# Fitting a minibinder to a Streptomyces ATPase domain

An arginine sits among aspartates and lysines on one helix of our target, a histidine kinase/HSP90-like ATPase domain-containing protein from Streptomyces. Nearby lies a very different surface, built from tryptophans, tyrosines and a proline-bearing loop.

Target sequence: MPSSADAATASPENHTGAHEVVTPLMTLRTEVEPAFEWIVAMMAGADVGSLARERVRSALMDGHWQGNLDKAARLADKLVDNAVNHGAAFPDGTITLRLMVDANTRELLIEVQDAFRDFPGFADVANQSGSVAGRPKGLWWVAYYKGRLSWGLKKNADGEVVGKKVQVILPAV

Starting binder, 82 residues: SEEELRYLATLNQEQLSELEAKYLRQLEALHNEVAAAKAAGMSPAQAADFERREDEIGDRLDRVNNESKKQEREEAAEEQRQ

In silico complex, binder last:
């Protein structure tokens, strides 16, 4: 698997009381115009990453995001690939890709939701250097692009854990 | 390009790993060039050129990684048939 570093750390199973940070980047502030929002369910499969890359590039172009579209597209590709390769699809066979642009900071939130309730190796991935020395694995591009990685549990209306949300916040520059 | 993808399909895993390492070194060299340009007062035109070159190296890395994953899936599928 391409993300062997993601499997290096055993995280606590069924994080009782461990709501990891799922930090919605975008909040509607004093500005009246809505933040850009975009969400799609994608069938989990081998080509989902390249499809996500194209969809994200197009969506952010249409949404007039000022940041680097190629970086955002690549990060979305890698997050989606990680969900397929190390996470799990929901019962309908899909994963969820969501974009939001903060109206004030213009930062981009890229979020992928999948049905796996854990992120083994998160601390290693989140704290890894963006250095090309050695053999970076997993979501190395997040660190390379100076993005901020976070994750948390996804719960249904009844409060039951049904998966996770993985988020990257990418500056517009 | 289609030609690049056809070429990558001819390589084994060891060759693909070597190619990945080559592109990572190119990315490191670019990173160092960017750091030097920032210290000297990088222009917007230089920044745009550096970003374009970085993306091109990233695309090459992606294509190598995708081919490696494709071969792993094909090998796994062949083992199941046996």
């Amino acid at each position: 698997m391409p993300s062997s570093a993601d499997a290096a750390t055993a995280s606590p199973e069924n994080h009782t009381g461990a709501h990891e940070v799922v930090t919605p980047l975008m909040t509607l502030r004093t500005e009246v115009e809505p933040a850009f929002e975009w969400i799609v369910a994608m069938m989990a499969g081998a080509d989902v990453g390249s499809l996500a890359r194209e969809r994200v590039r197009s969506a952010l172009m249409d949404g007039h995001w000022q940041g680097n579209l190629d970086k955002a597209a690549r990060l979305a590709d890698k997050l989606v690939d990680n969900a397929v390769n190390h996470g799990a699809a929901f019962p309908d066979g899909t994963i969820t890709l969501r974009l939001m642009v903060d109206a004030n900071t213009r930062e981009l939130l890229i979020e992928v939701q999948d049905a796996f309730r854990d992120f083994p190796g998160f601390a290693d991935v989140a704290n890894q250097s963006g250095s090309v020395a050695g053999r970076p694995k997993g979501l190395w591009w997040v660190a390379y692009y100076k993005g901020r990685l976070s994750w948390g549990l996804k719960k249904n209306a009844d409060g039951e854990v049904v998966g996770k949300k993985v988020q990257v916040i990418l500056p517009a520059v | 390009s289609e030609e690049e993808l056809r070429y990558l399909a001819t390589l084994n895993q060891e060759q693909l790993s070597e190619l990945e390492a080559k592109y990572l070194r190119q990315l490191e060299a670019l990173h160092n060039e960017v750091a030097a340009a920032k210290a000297a007062g990088m222009s917007p035109a230089q920044a745009a050129d550096f970003e374009r070159r970085e993306d091109e190296i990233g695309d090459r890395l992606d294509r190598v990684n995708n081919e490696s994953k494709k071969q792993e899936r094909e090998e796994a599928a062949e083992e199941q048939r046996q």

All structures and binding outcomes here were computed, and none was measured.

That arginine is the target's Arg74. In the starting model, Asp55, Asp59 and Asp62 on the binder's third helix formed salt bridges with it. The binder's Leu61 rested on the target's Trp141, and its Leu27, His31 and Glu54 met the target's Tyr144. Each mutant was built from the current lead, initially this design, and compared with it.

## Around the target's Arg74

The first mutant had alanine in place of Gly58, glutamate in place of Asp59 and tryptophan in place of Asp62. This was likely a major setback for binding. Glu59 kept its salt bridges, and Ala58 only grazed the target. Trp62 lay against the target's Arg53, Arg74 and Lys78, but could not pair with their charges as aspartate had. Packing may have been a poor substitute for charge.

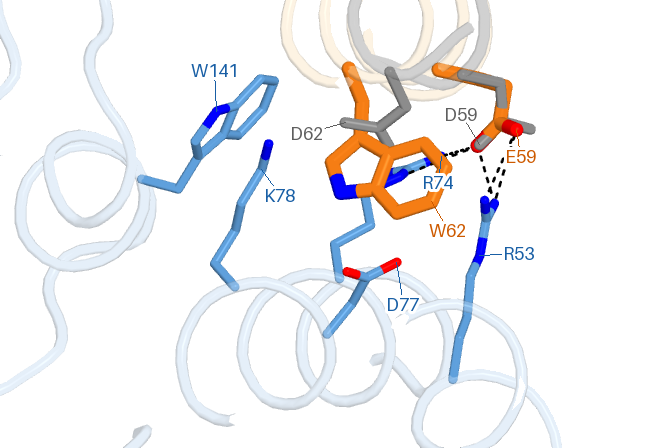
Tryptophan in place of Asp62 and glutamate in place of Asp59 near the target's Arg53, Arg74 and Lys78, with old side chains gray, new ones orange and target residues blue. Dashes in these pictures mark polar contacts in a single prediction; the discussion ignores those that don't recur across predictions.

In the mutant with aspartate in place of Glu2 and glutamate in place of Asp62, predicted recognition of the target was much poorer. No reliable binding pose emerged. Both changes preserved charge, and Glu2 had made no stable contact with the target, so the contacts offered no explanation.

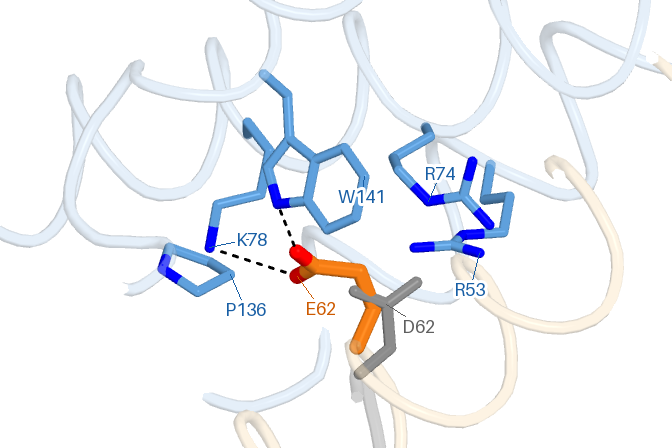
Glutamate in place of Asp62, with the target's Arg53, Arg74 and Lys78.

The model suggested that serine in place of Asn65, with arginine in place of Glu78, left affinity higher than before. Neither position held a steady contact before or after. Elsewhere, the binder's Leu24 settled onto the target's Trp140, while its Glu51 lost a hydrogen bond to the target's Asn68. The benefit may have been indirect, and this mutant became the current lead.

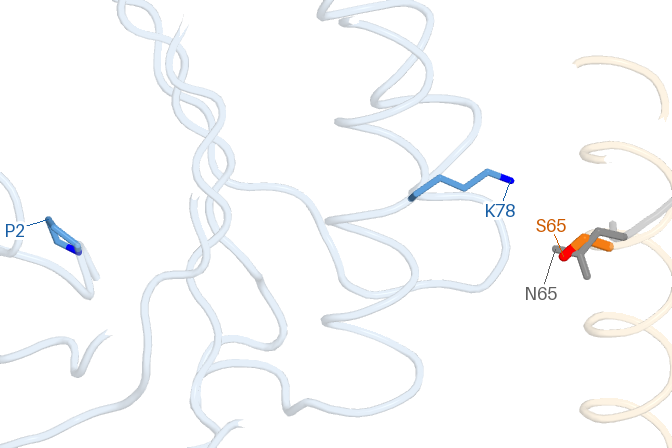
Serine in place of Asn65, with the target's Pro2 and Lys78.

Lysine in place of His31, phenylalanine in place of Asp55 and glutamate in place of Asp62 were together predicted to be unfavorable for binding. Lys31 leaned on the target's Tyr144, which histidine had only brushed. Phe55 gave up a salt bridge to lie across the target's Asp70, Lys71 and Arg74, perhaps too polar a bed for an aromatic ring. Glu62 retained the salt bridges of Asp62.

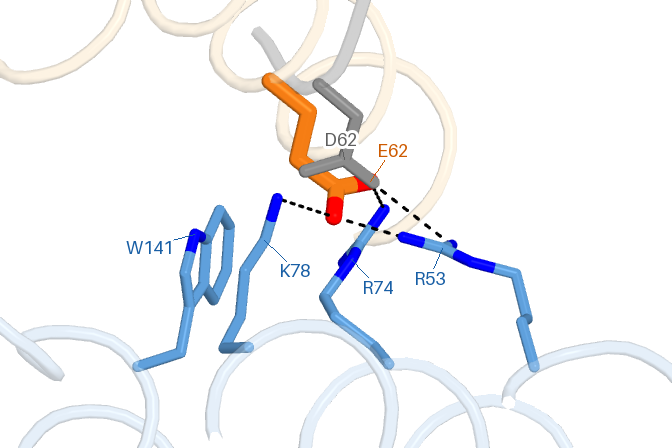
Glutamate in place of Asp62, beside the target's Arg53, Arg74, Lys78 and Trp141.

Glutamine in place of Ser17, paired with glutamate in place of Asp62, was likely a setback. Gln17 made fuller contact with the target's Arg135, and Glu62 added packing to its salt bridges. However, the binder's Asp59 lost its bridge to the target's Arg53, which may have offset those gains.

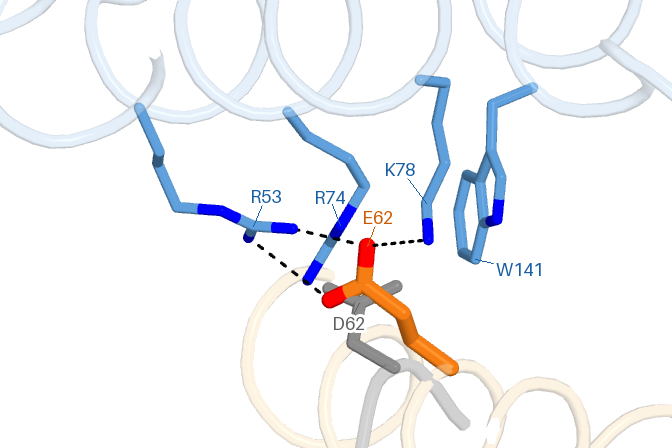
Glutamate in place of Asp62, among the target's Arg53, Arg74 and Lys78.

With methionine in place of Asp55, glutamate in place of Asp62 and serine in place of Lys69, predicted recognition was better. Asp55 had bridged to the target's Arg74, but sat close to the like charge of its Asp70. Met55 packed against Asp70, plausibly relieving that repulsion. Glu62 kept its salt bridges and added packing, while position 69 lost a bridge to the target's Asp81. The binder's Glu20 and Leu61 also gained contact with the target's Pro136.

All three changes entered the current lead. Glu62 had also appeared in weaker mutants, so it could not take the credit alone.

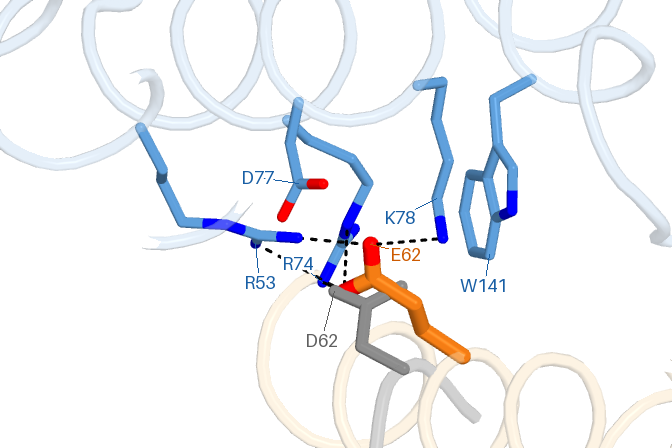
Glutamate in place of Asp62, with the target's Arg53, Arg74, Asp77 and Lys78.

## The loop around the target's Pro136

The model suggested that phenylalanine in place of Leu24, lysine in place of Glu51 and tyrosine in place of Asn66 left affinity far lower. It found no dependable pose. Leu24 had nestled against the target's Val132, Pro136 and Trp140, where a rigid ring might not fit. The other changes disturbed hydrogen bonds, from Glu51 to the target's Asn68 and from Asn66 to its Lys78.

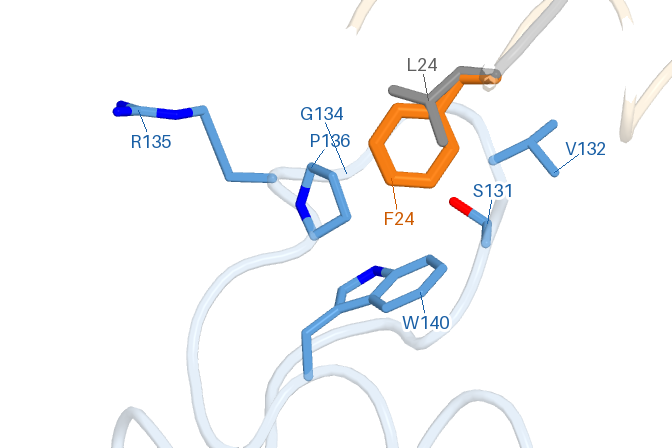
Phenylalanine in place of Leu24, overlaid on the current lead's pose near the target's Val132, Pro136 and Trp140.

Lysine in place of Glu20, with valine in place of Leu61, was computed to be strongly unfavorable for binding. Lys20 no longer rested on the target's Pro136. Leucine had spanned the target's Pro136, Trp140 and Trp141, whereas valine reached only Trp140, probably leaving this hydrophobic patch underfilled. A hydrogen bond from the binder's Ser65 to the loop backbone also disappeared.

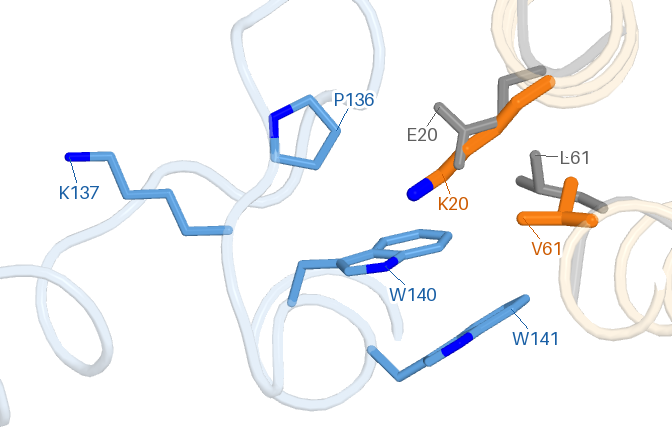
Valine in place of Leu61 and lysine in place of Glu20, with the target's Pro136, Trp140 and Trp141.

## The target's Arg53, Arg74 and Lys78

Glutamine in place of Glu28, arginine in place of Asp59 and aspartate in place of Glu62 were likely a severe setback. The binder could not be placed with confidence. Glu28 had touched the target's Val132, and aspartate had served at position 62 earlier. Arg59 was therefore the natural suspect, since it put a positive charge where aspartate had paired with the target's Arg74.

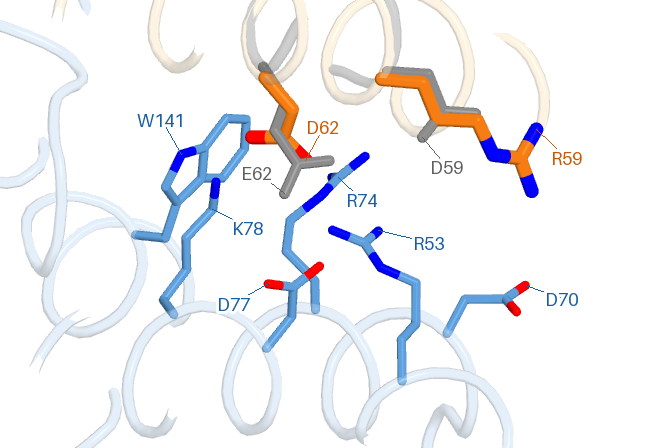
Aspartate in place of Glu62 and arginine in place of Asp59, overlaid on the current lead's pose by the target's Arg53, Arg74 and Lys78.

In the mutant with leucine in place of Met55 and aspartate in place of Glu62, modelled recognition was poorer. Leu55 still packed on the target's Asp70. Asp62 kept the salt bridges but stopped packing against the target's Lys78, and the binder's Asn66 lost its hydrogen bond to that lysine. Glutamate's extra length may have seated this helix better.

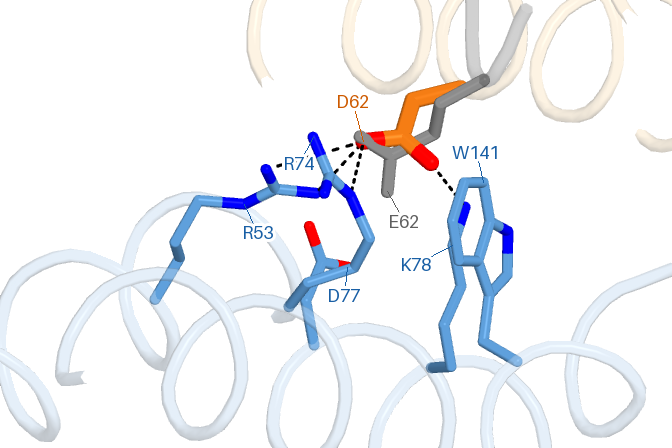
Aspartate in place of Glu62, with the target's Arg53, Arg74 and Lys78.

## The target's Tyr144 and its charged neighbors

The model suggested that tyrosine in place of Glu54, with asparagine in place of Glu72, left affinity much lower. The pose became uncertain. Glu54 had both packed on and hydrogen-bonded to the target's Tyr144, while Glu72 had formed a salt bridge with its Lys137. Disrupting either could have mattered.

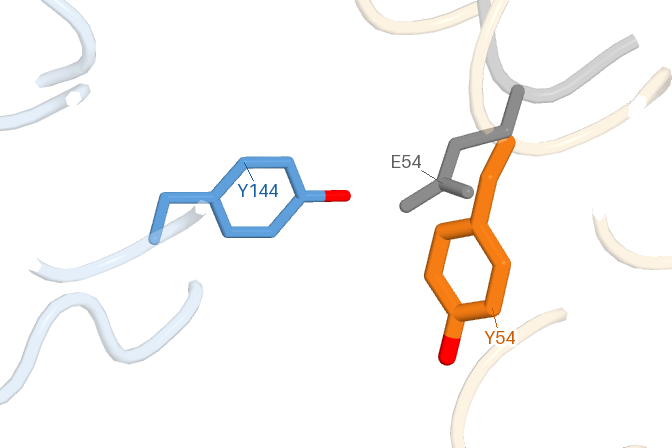
Tyrosine in place of Glu54, next to the target's Tyr144.

Serine in place of Gly58, with lysine in place of Glu62, was predicted to be highly unfavorable, and gave no trustworthy pose. Lysine would probably be repelled by the target's Arg53, Arg74 and Lys78, the former partners of Glu62. Gly58 had lain just against the target's Arg74 and Trp141, possibly with little room for a side chain.

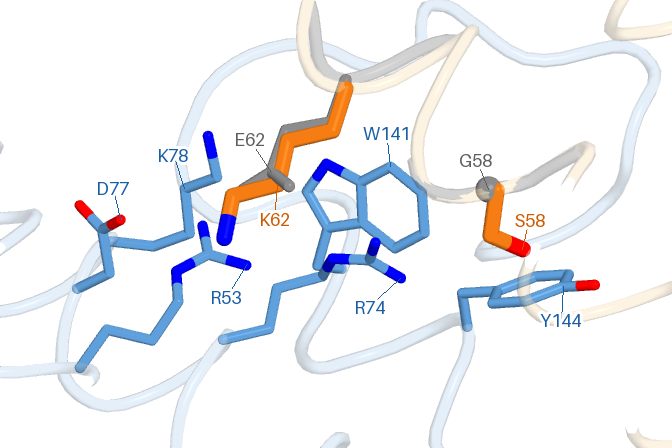
Lysine in place of Glu62 and serine in place of Gly58, overlaid on the current lead's pose near the target's Arg74, Lys78 and Trp141.

Leucine in place of Glu54, again with asparagine in place of Glu72, was likely a large setback. No convincing complex formed in the model. Leucine could not hydrogen-bond to the target's Tyr144 through its side chain, but the shared Asn72, a poor helix former, might also have been responsible.

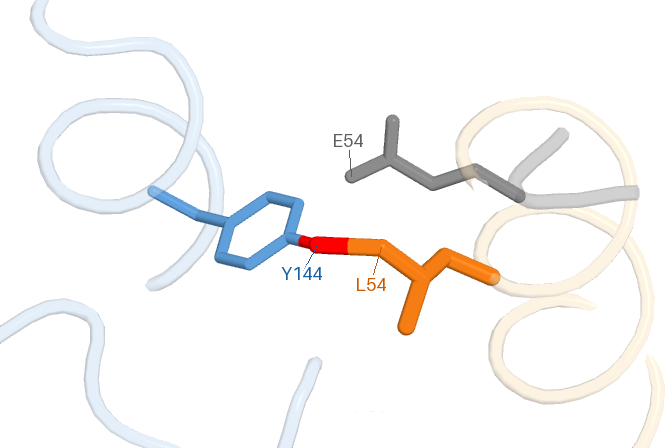
Leucine in place of Glu54, next to the target's Tyr144.

With arginine in place of Glu54, lysine in place of Glu62 and asparagine in place of Ser69, predicted recognition was far poorer. The binding mode was unresolved. Ser69 had only skimmed the target's Lys137, so the likelier cause was reversing the charge of two interface glutamates against a surface rich in positive residues.

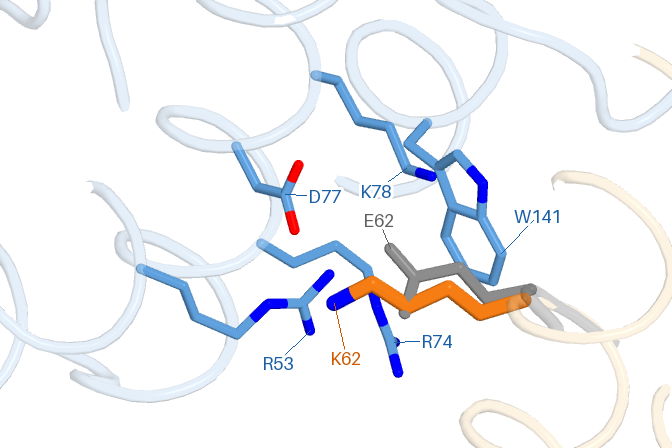
Lysine in place of Glu62, overlaid on the current lead's pose among the target's Arg53, Arg74 and Lys78.

The model suggested that leucine in place of Met55, with methionine in place of Glu72, left affinity about where it was, so the current lead stayed. Leu55 maintained contact with the target's Asp70, and Met72 gave up the bridge to its Lys137. That bridge thus looked dispensable, shifting suspicion toward position 54 in the Asn72 mutants. Tolerance of Leu55 likewise pointed toward Asp62 as the cost in their earlier pairing.

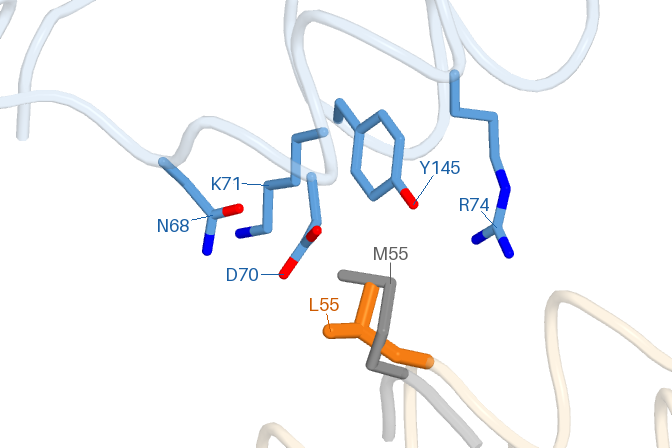
Leucine in place of Met55, with the target's Asp70, Lys71 and Arg74.

## The target's Trp140 and Trp141

Tryptophan in place of both Glu54 and Gly58 was computed to be very unfavorable for binding. The model settled on no clear pose. These positions lie a helical turn apart, facing the target's Tyr144 and Trp141 respectively. Two bulky rings probably crowded the space, besides removing glutamate's hydrogen bond.

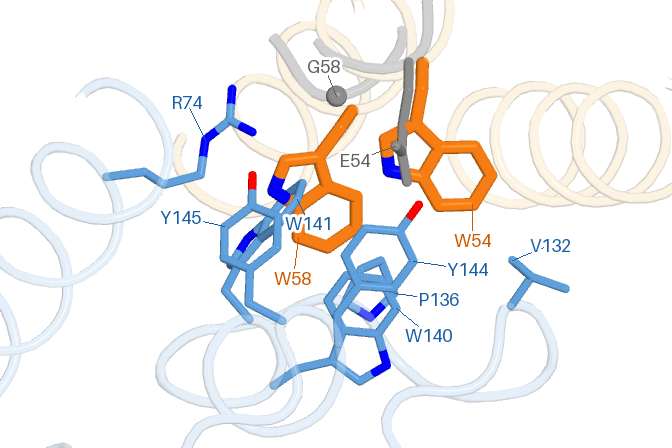
Tryptophan in place of Glu54 and Gly58, overlaid on the current lead's pose near the target's Trp141 and Tyr144.

Lysine in place of Leu61, with glutamine in place of Arg73, was likely a substantial setback. Lys61 still lay on the target's Trp140 and Trp141 but missed Pro136, and carried a charge into a hydrophobic patch. Gln73 scarcely reached the target's Asn85, on which arginine had packed. The binder's Glu62 also lost its bridge to the target's Arg53.

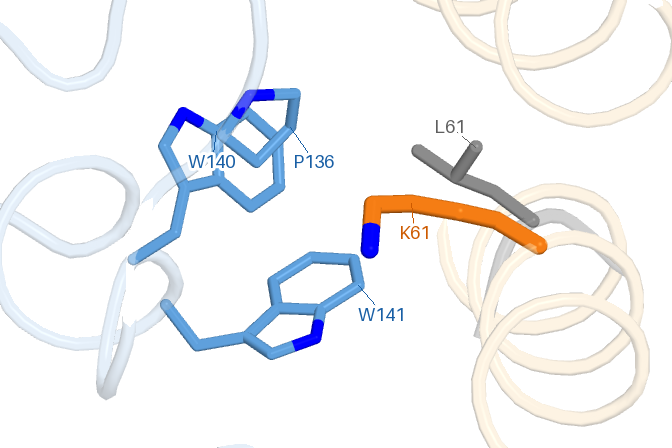
Lysine in place of Leu61, with the target's Pro136, Trp140 and Trp141.

## The whole interface

The best design carried methionine in place of Asp55, glutamate in place of Asp62, serine in place of both Asn65 and Lys69, and arginine in place of Glu78. It was predicted to bind far better than the start, with a confidently modelled interface.

Final sequence: SEEELRYLATLNQEQLSELEAKYLRQLEALHNEVAAAKAAGMSPAQAADFERREMEIGDRLERVSNESSKQEREEAAREQRQ

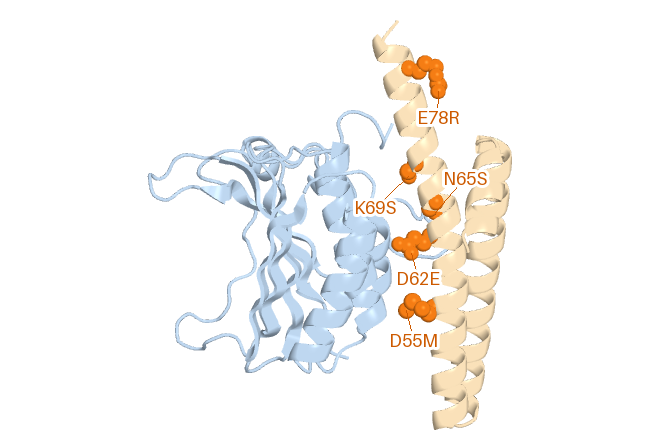
The final complex, with the target pale blue, the binder pale orange and side chains that differ from the start as orange spheres.

Every mutant combined changes, so lessons about single positions remain inferences. The predictions favored acidic residues at binder positions 59 and 62, with glutamate at 62 reaching the target's Arg53, Arg74 and Lys78. At position 55, beside the target's Asp70, they favored an uncharged, nonaromatic side chain such as methionine or leucine.

Across the target's Pro136, Trp140 and Trp141, they favored leucine at binder position 61, supported by Leu24 on the loop. The binder's Glu54 suited the target's Tyr144, and its Ser65 and Asn66 supplied hydrogen bonds, while position 72 had some freedom.

The predictions argued against positive charge at binder positions 54, 59 and 62, a shorter or charged residue at 61, aromatic rings at 24, 54 or 62, and anything larger than glycine at 58.